# Shaping a minibinder against a phage major tail protein

The target was a phage major tail protein of the TP901-1 family, from Carnobacteriaceae. Its site combined aromatic side chains on strands with neighbouring loops and the N-terminal segment.

Target sequence: MTVQPIEGKKVVYLVQATNAAKGTKALLPGFQTEGTWTREHEALDEQTKSGRILGYGAKTETFELTLYSAPGDGGQEVITDAYDNEGQVKVWRVELSENSDGSYPARFGYSIIQSVAISDADSFAELTVTLPVIGITQPGTLADIPEELLNLALYGFEKPGEKTGELGATQPE

Starting binder, a helical protein of 70 residues: SSEANQELILQLQIFLAKASEERKQRFAEKIFNAQTAEEIRRILEEFGMDANVSPESLETTAAIIRRVFQ

Structure prediction before any mutation:
Amino acid sequence: MTVQPIEGKKVVYLVQATNAAKGTKALLPGFQTEGTWTREHEALDEQTKSGRILGYGAKTETFELTLYSAPGDGGQEVITDAYDNEGQVKVWRVELSENSDGSYPARFGYSIIQSVAISDADSFAELTVTLPVIGITQPGTLADIPEELLNLALYGFEKPGEKTGELGATQPE
Amino acid sequence: SSEANQELILQLQIFLAKASEERKQRFAEKIFNAQTAEEIRRILEEFGMDANVSPESLETTAAIIRRVFQ
Repeated sequence: MTVQPIEGKKVVYLVQATNAAKGTKALLPGFQTEGTWTREHEALDEQTKSGRILGYGAKTETFELTLYSAPGDGGQEVITDAYDNEGQVKVWRVELSENSDGSYPARFGYSIIQSVAISDADSFAELTVTLPVIGITQPGTLADIPEELLNLALYGFEKPGEKTGELGATQPE
Repeated sequence: SSEANQELILQLQIFLAKASEERKQRFAEKIFNAQTAEEIRRILEEFGMDANVSPESLETTAAIIRRVFQ
């Protein structure tokens, strides 16, 4: 056999610019081969006479994606534009295994683009992207993935197009 | 056609997530051996994907698949 098996991802990541108009669809930023969602607590560690005491500190979350996209892909542009403009992006991590009611489990958050590595080929680019989450992600569900991904601005816990602006845009100095 | 390309890539992601290992293997072998955009279109359609995109998009999609298979 001369062909390596492709492992199918059970998760897909969608992105949307924070300045997208209400009703704007979230974008698939290319064919995704790797997606890592890392969740951590700081460990608060105190040594006492009675022994070691451990506790939970601050939460952090990060997405890391490897993807392949054609030149001019809108999802790739969302990522690179956010990096260039030091802006935020909206991110949905969507599980492709349906709930019993036909919906798809998802996590939603705002991220920055900490790093983008681009490896160009003749007809596509390979991108490796690191997206630290601002705060933590929120759980939710998305309906019909094929059609809903094209019209995600309709409903939800913050669906694409529900709000405009960056997270914390109204914060004073 | 960015929208049509996005839909095709999403369908591909779903196919690879849900298809059996045997079906993925057969798909990969057919794409690896395809020589024209129209052969690529026929294979994508055989495996249930709507491949109504440009010949250039078909060839880019196949190039990505072959890169990932390597």

At the outset, binder helix 1 lay along target Leu28, Phe31 and Gln32, helix 2 reached Val3, and helix 4 met Phe31, Tyr68 and Phe124. All structures and binding effects described here were computed, not measured. Each variant was made from the best design so far, called the baseline, and compared with it.

## 1. Leucine 16 to phenylalanine

Binder Leu16, in helix 1, rested against target Ile6 and Phe31. With phenylalanine there, predicted binding was weaker, and leucine stayed. The variant could not be placed reliably on the target, so crowding by the larger ring was only a possible explanation.

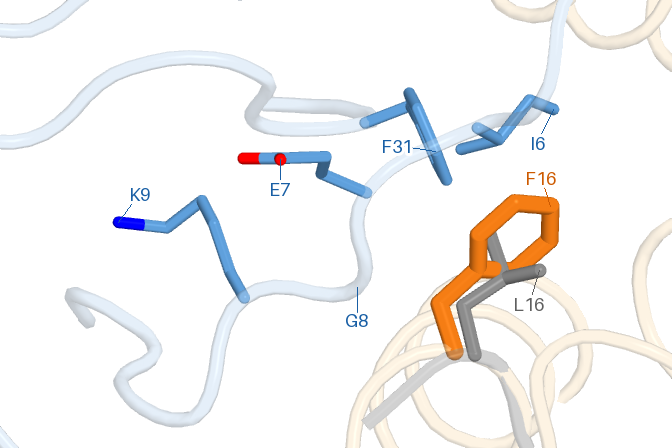
Leucine 16 (gray) to phenylalanine (orange), overlaid on the earlier pose, with target residues including Ile6 and Phe31 in blue. Here and below, any dashes link polar atoms that lie close in one sampled model; the text follows the consensus of the predictions, so the two can differ.

## 2. Isoleucine 9 to threonine and glutamine 13 to histidine

In binder helix 1, Ile9 touched target Leu28 and Phe31, while Gln13 touched Phe31 and Gln32 and hydrogen-bonded to the Gln32 backbone. The variant ranked higher and became the baseline.

Both new residues preserved those contacts, and His13 also reached target Val12, although helix 4 lost touch with target Ala70 and Thr33. The histidine ring may have filled the site better while still hydrogen-bonding, but neither change was tested alone.

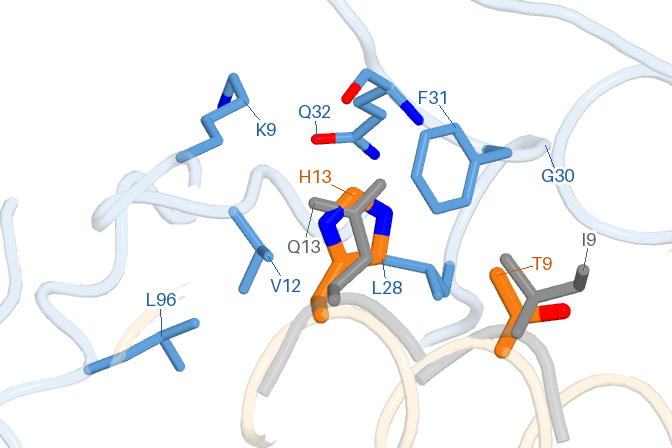
Isoleucine 9 to threonine and glutamine 13 to histidine, near target Val12, Leu28, Phe31 and Gln32.

## 3. Leucine 10 to arginine

Binder Leu10, in helix 1, only grazed target Val12 and Leu28. Arginine brought a large predicted loss and was dropped. No dependable bound arrangement emerged. A long, charged side chain was probably ill suited to these nonpolar neighbours, however lightly leucine had touched them.

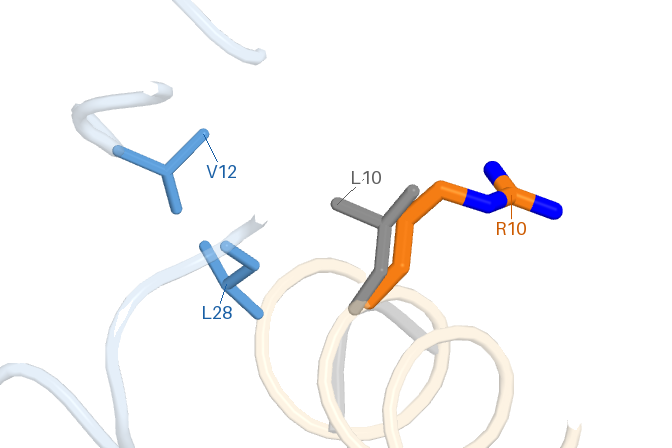
Leucine 10 to arginine, overlaid on the earlier pose beside target Val12 and Leu28.

## 4. Lysine 18 to phenylalanine and glutamate 21 to leucine

Binder Lys18, in helix 1, formed a salt bridge with target Glu98, and Glu21, in helix 2, brushed target Pro5 and Ile6. The pair ranked far lower, leaving the baseline unchanged. The variant's placement was uncertain. Phenylalanine could not supply the charge for the salt bridge, a plausible cost, though Leu21 may also have contributed.

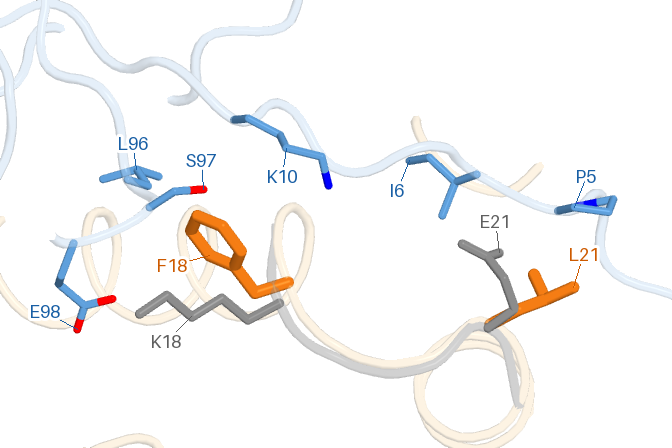
Lysine 18 to phenylalanine and glutamate 21 to leucine, overlaid on the earlier pose near target Pro5, Ile6 and Glu98.

## 5. Serine 2 to aspartate

Binder Ser2, at the start of helix 1, made marginal contact with target Gly74. Predicted affinity increased with aspartate, which was carried forward. Asp2 hydrogen-bonded to the Gly74 backbone, a benefit that apparently outweighed its closeness to the like charge of target Asp73.

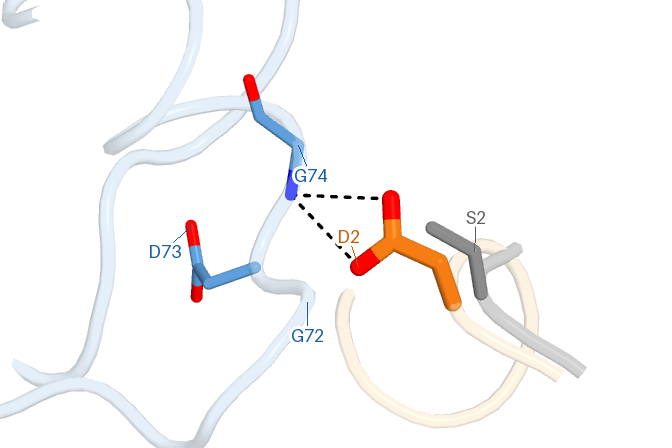
Serine 2 to aspartate, beside target Gly72, Asp73 and Gly74.

## 6. Arginine 67 to lysine

Binder Arg67, in helix 4, lay against target Tyr68 and Phe124. Predicted binding was essentially unchanged with lysine, so arginine remained. Lys67 met the same rings, and binder Ala28 gained contact with target Val3. Either long side chain seemed able to cover this aromatic surface.

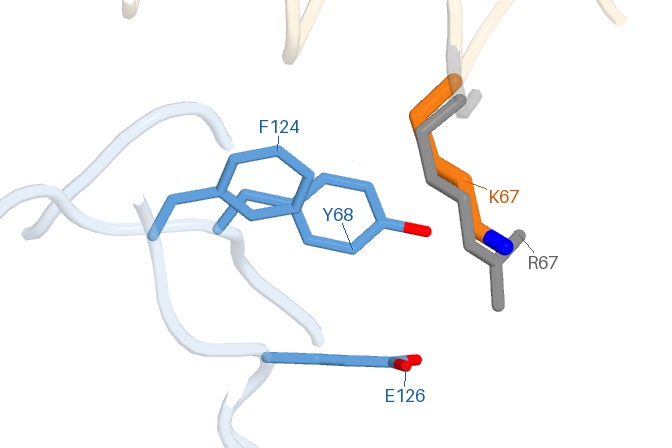
Arginine 67 to lysine, with target Tyr68, Phe124 and Glu126.

## 7. Glutamine 11 to glycine and asparagine 33 to glutamine

Neither binder Gln11, in helix 1, nor Asn33, in helix 2, touched the target consistently. The variant was superior by the score, and both changes entered the baseline.

The new residues made no lasting contact either. Elsewhere, binder Asp2 no longer sat close to target Asp73, and binder Leu10 lost contact with target Leu149. Reduced repulsion may have helped, but the contacts did not clearly explain the gain.

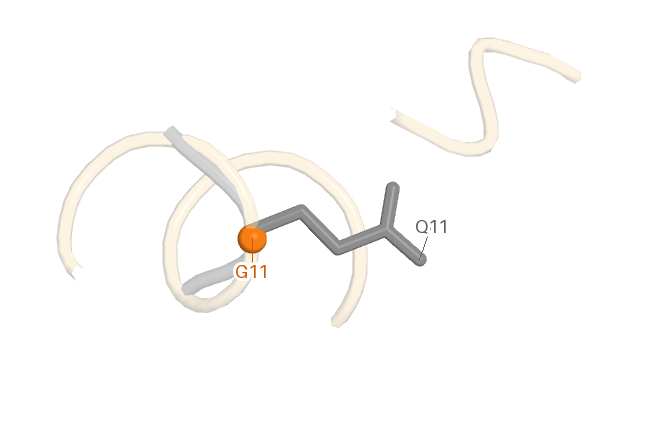
Glutamine 11 to glycine, with no target residue near enough to be drawn.

## 8. Lysine 18 to tyrosine

Binder Lys18, the salt-bridge partner of target Glu98, was now changed alone. Predicted binding was much weaker, and lysine was retained. No reliable complex was obtained. The shared result of both aromatic replacements suggested a need for the positive charge, a poor fit for bulky rings, or both.

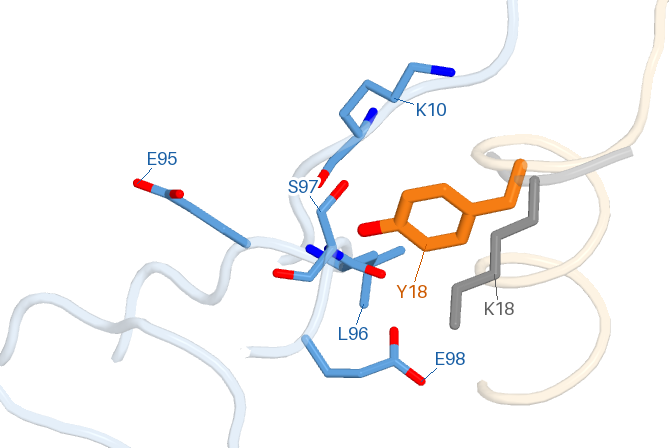
Lysine 18 to tyrosine, overlaid on the earlier pose near target Lys10, Leu96 and Glu98.

## 9. Aspartate 2 to threonine and valine 68 to lysine

Binder Asp2 hydrogen-bonded to the target Gly74 backbone, while Val68, in helix 4, sat against target Phe31 and Tyr68. Predicted affinity decreased sharply, and neither change was kept.

Thr2 bonded to the target Gly72 backbone instead. Lys68 kept Phe31 but lost Tyr68, and binder Lys24 lost its hydrogen bond to the target Ile6 backbone. Placing a charge in the aromatic patch was a likely cost, though not one tested separately.

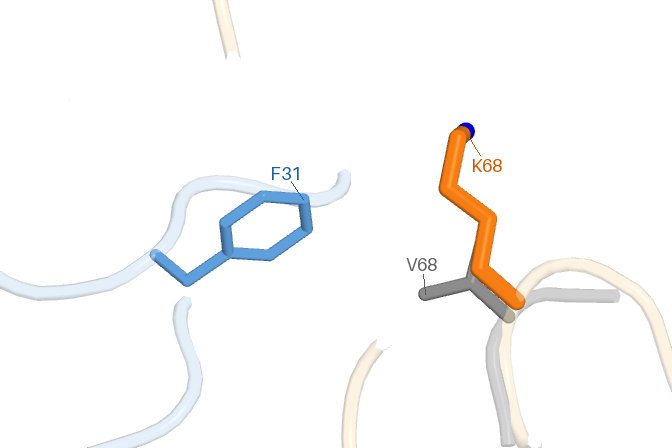
Valine 68 to lysine beside target Phe31, with the old binder overlaid on the new pose.

## 10. Leucine 10 to isoleucine and glutamate 29 to lysine

Binder Leu10 skimmed target Val12 and Leu28, and Glu29, in helix 2, leaned on target Val3. This variant was far inferior by the score and was set aside.

Ile10 contacted target Leu28 and Leu149, whereas Lys29 hardly reached Val3. Isoleucine's lower helix preference or the charge reversal may have mattered, but the contacts did not account for so large a loss.

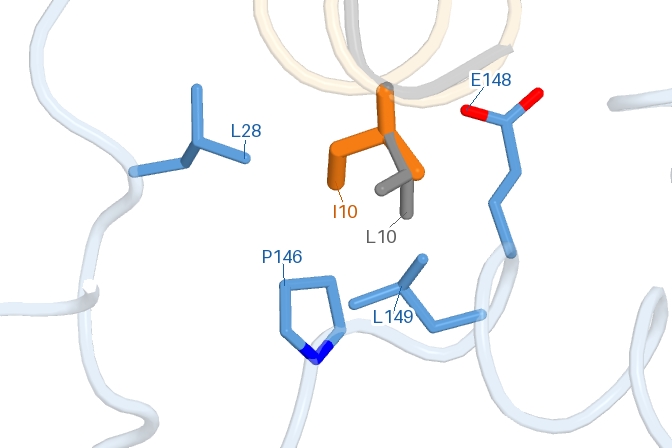
Leucine 10 to isoleucine near target Leu28 and Leu149, with the old binder overlaid on the new pose.

## 11. Aspartate 2 to phenylalanine and glutamate 21 to aspartate

Binder Asp2 held its hydrogen bond to target Gly74, and Glu21 lightly touched target Ile6. The result was a large predicted loss, so the baseline stood.

Phe2 lay against target Leu27 and Gly74 without the hydrogen bond, and Asp21 had no consistent partner. The nonpolar contact may have been a poor substitute for the bond, although shortening residue 21 could also have counted.

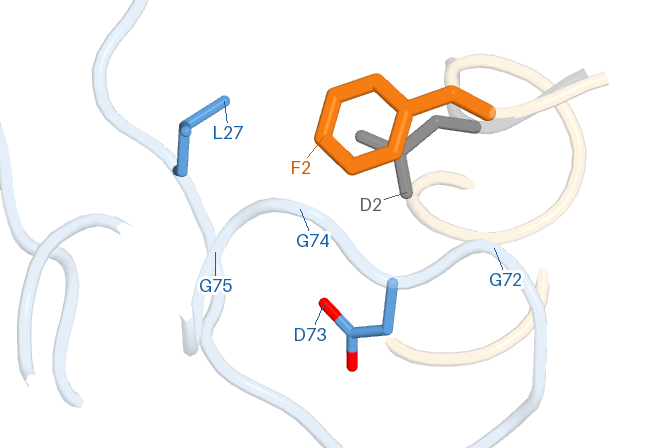
Aspartate 2 to phenylalanine, near target Leu27, Asp73 and Gly74.

## 12. Leucine 16 to threonine

In this baseline, binder Leu16 pressed on target Phe31. The threonine variant ranked lower and was discarded.

Thr16 scarcely reached the ring, and binder Ile14 lost target Leu96, although binder Arg67 gained a salt bridge with target Glu126. Since phenylalanine had also ranked lower, position 16 appeared to prefer a nonpolar side chain of intermediate size.

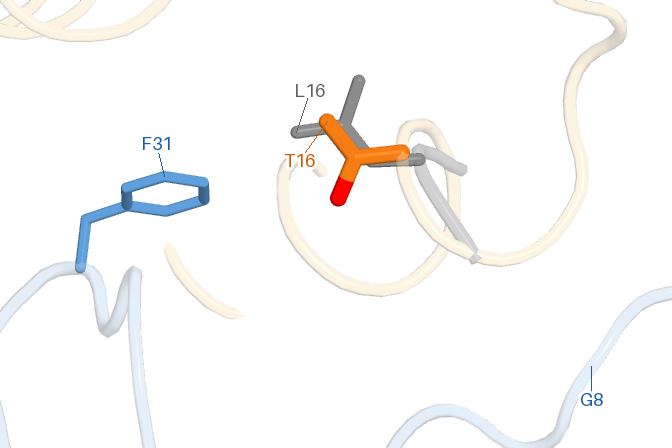
Leucine 16 to threonine, with target Gly8 and Phe31.

## 13. Glutamine 6 to glycine

Binder Gln6, in helix 1, lay across target Leu27 and Leu28 and hydrogen-bonded to the Leu28 backbone. Predicted affinity decreased greatly with glycine, and glutamine stayed.

Gly6 made no persistent contact. The hydrogen bonds from binder Asp2 and Lys24 to the target also disappeared, as did contact between binder Phe32 and target Met1. Gln6 therefore seemed to help position the whole binder, though glycine may also have loosened the helix.

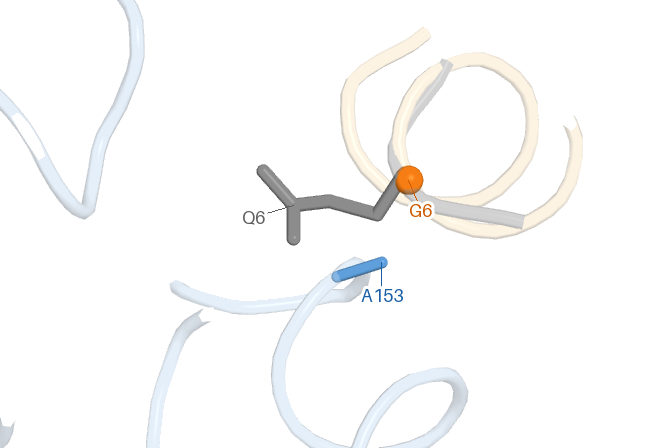
Glutamine 6 to glycine near target Ala153, with the old binder overlaid on the new pose.

## 14. Glutamine 6 to isoleucine and arginine 67 to tyrosine

Binder Gln6 touched target Leu27 and Leu28 and bonded to the latter's backbone, while Arg67 covered target Tyr68 and Phe124. Changing both made predicted binding far weaker, and the baseline was kept.

Tyr67 still met both rings, but Ile6 only brushed the leucines, and its side chain could not hydrogen-bond. Binder Asp2 also lost its bond to target Gly74. This pointed toward position 6 without excluding a cost from tyrosine.

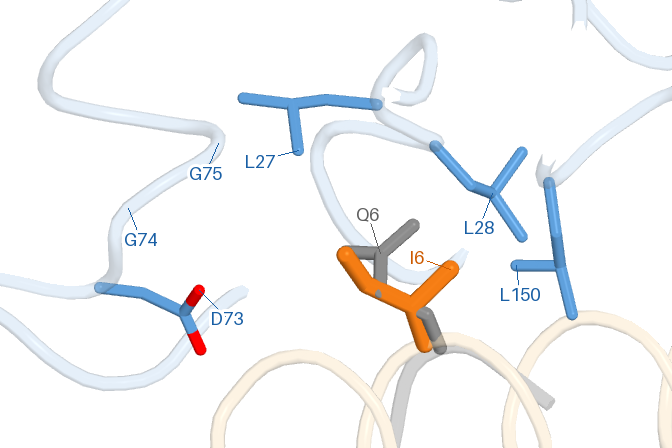
Glutamine 6 to isoleucine, near target Leu27, Leu28 and Gly74.

## 15. Isoleucine 64 to tyrosine and valine 68 to serine

In binder helix 4, Ile64 contacted target Phe31, Tyr68 and Phe124, and Val68 shared Phe31 and Tyr68. The variant ranked far lower and was not adopted.

Tyr64 kept those partners and added a hydrogen bond to the target Ser69 backbone, but Ser68 only grazed target Ile6 and Phe31. Binder Lys24 and Phe32 lost links to the target's N-terminal segment. Reduced nonpolar cover at position 68 or extra bulk at 64 probably outweighed the new bond.

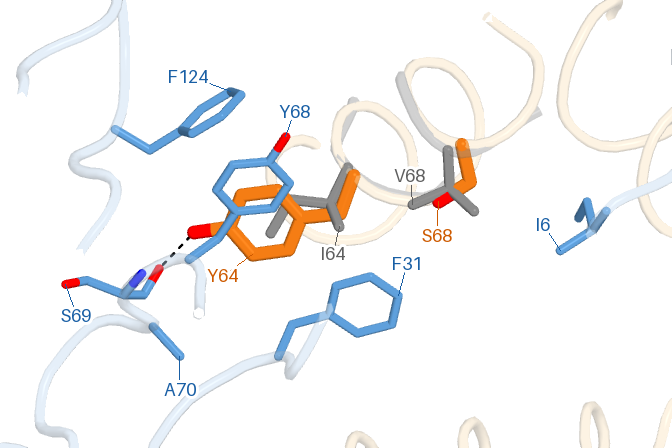
Isoleucine 64 to tyrosine and valine 68 to serine near target Phe31, Tyr68, Ser69 and Phe124, with the old binder overlaid on the new pose.

## 16. Leucine 12 to valine

Binder Leu12, in helix 1, sat against target Phe31. Valine produced a large predicted loss, so leucine remained.

Val12 still touched Phe31, but binder Leu16 lost that ring, binder Val68 lost target Tyr68, and binder Asp2 lost its hydrogen bond. The shorter side chain, branched close to the backbone, may have shifted how the binder was seated.

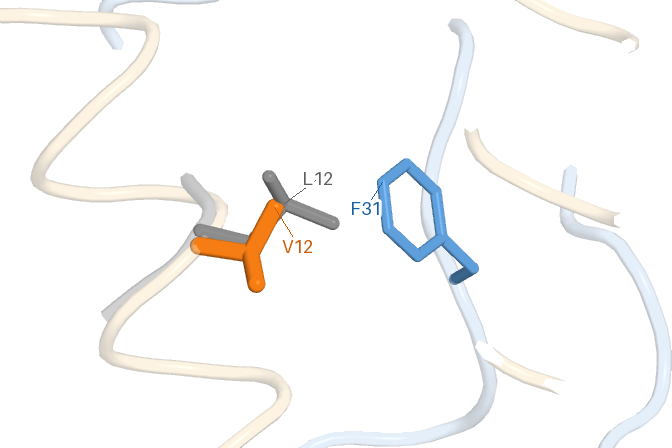
Leucine 12 to valine, beside target Phe31.

## What the predictions favored

The best design was variant 7, which ranked far above the start and had a confidently predicted interface. It carried serine 2 to aspartate, isoleucine 9 to threonine, glutamine 11 to glycine, glutamine 13 to histidine and asparagine 33 to glutamine.

Final sequence: SDEANQELTLGLHIFLAKASEERKQRFAEKIFQAQTAEEIRRILEEFGMDANVSPESLETTAAIIRRVFQ

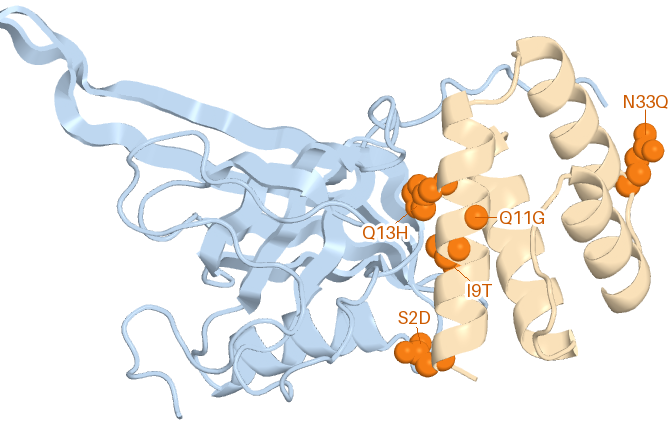
The final complex, with the target pale blue, the binder pale orange and side chains that differ from the start as orange spheres.

The predictions favored a close, largely nonpolar fit around target Phe31, supplied by binder Thr9, Leu12, His13, Leu16, Ile64 and Val68. Leucine was preferred at positions 12 and 16. Helix 4 extended this cover over target Tyr68 and Phe124, where arginine and lysine served about equally at binder position 67, while helix 2 held the target's N-terminal segment.

Around that core, the predictions favored polar side chains with specific partners: binder Asp2, Gln6 and His13 at the backbones of target Gly74, Leu28 and Gln32, respectively, and binder Lys18 opposite target Glu98.

Single changes argued against glycine at binder position 6, arginine at 10, valine at 12, phenylalanine or threonine at 16, and tyrosine at 18. Paired changes suggested, less firmly, avoiding charged or small polar residues at 68 and keeping aspartate at 2. In these models, a new contact seldom compensated for disturbing the fit around the target's aromatic rings or losing a polar anchor.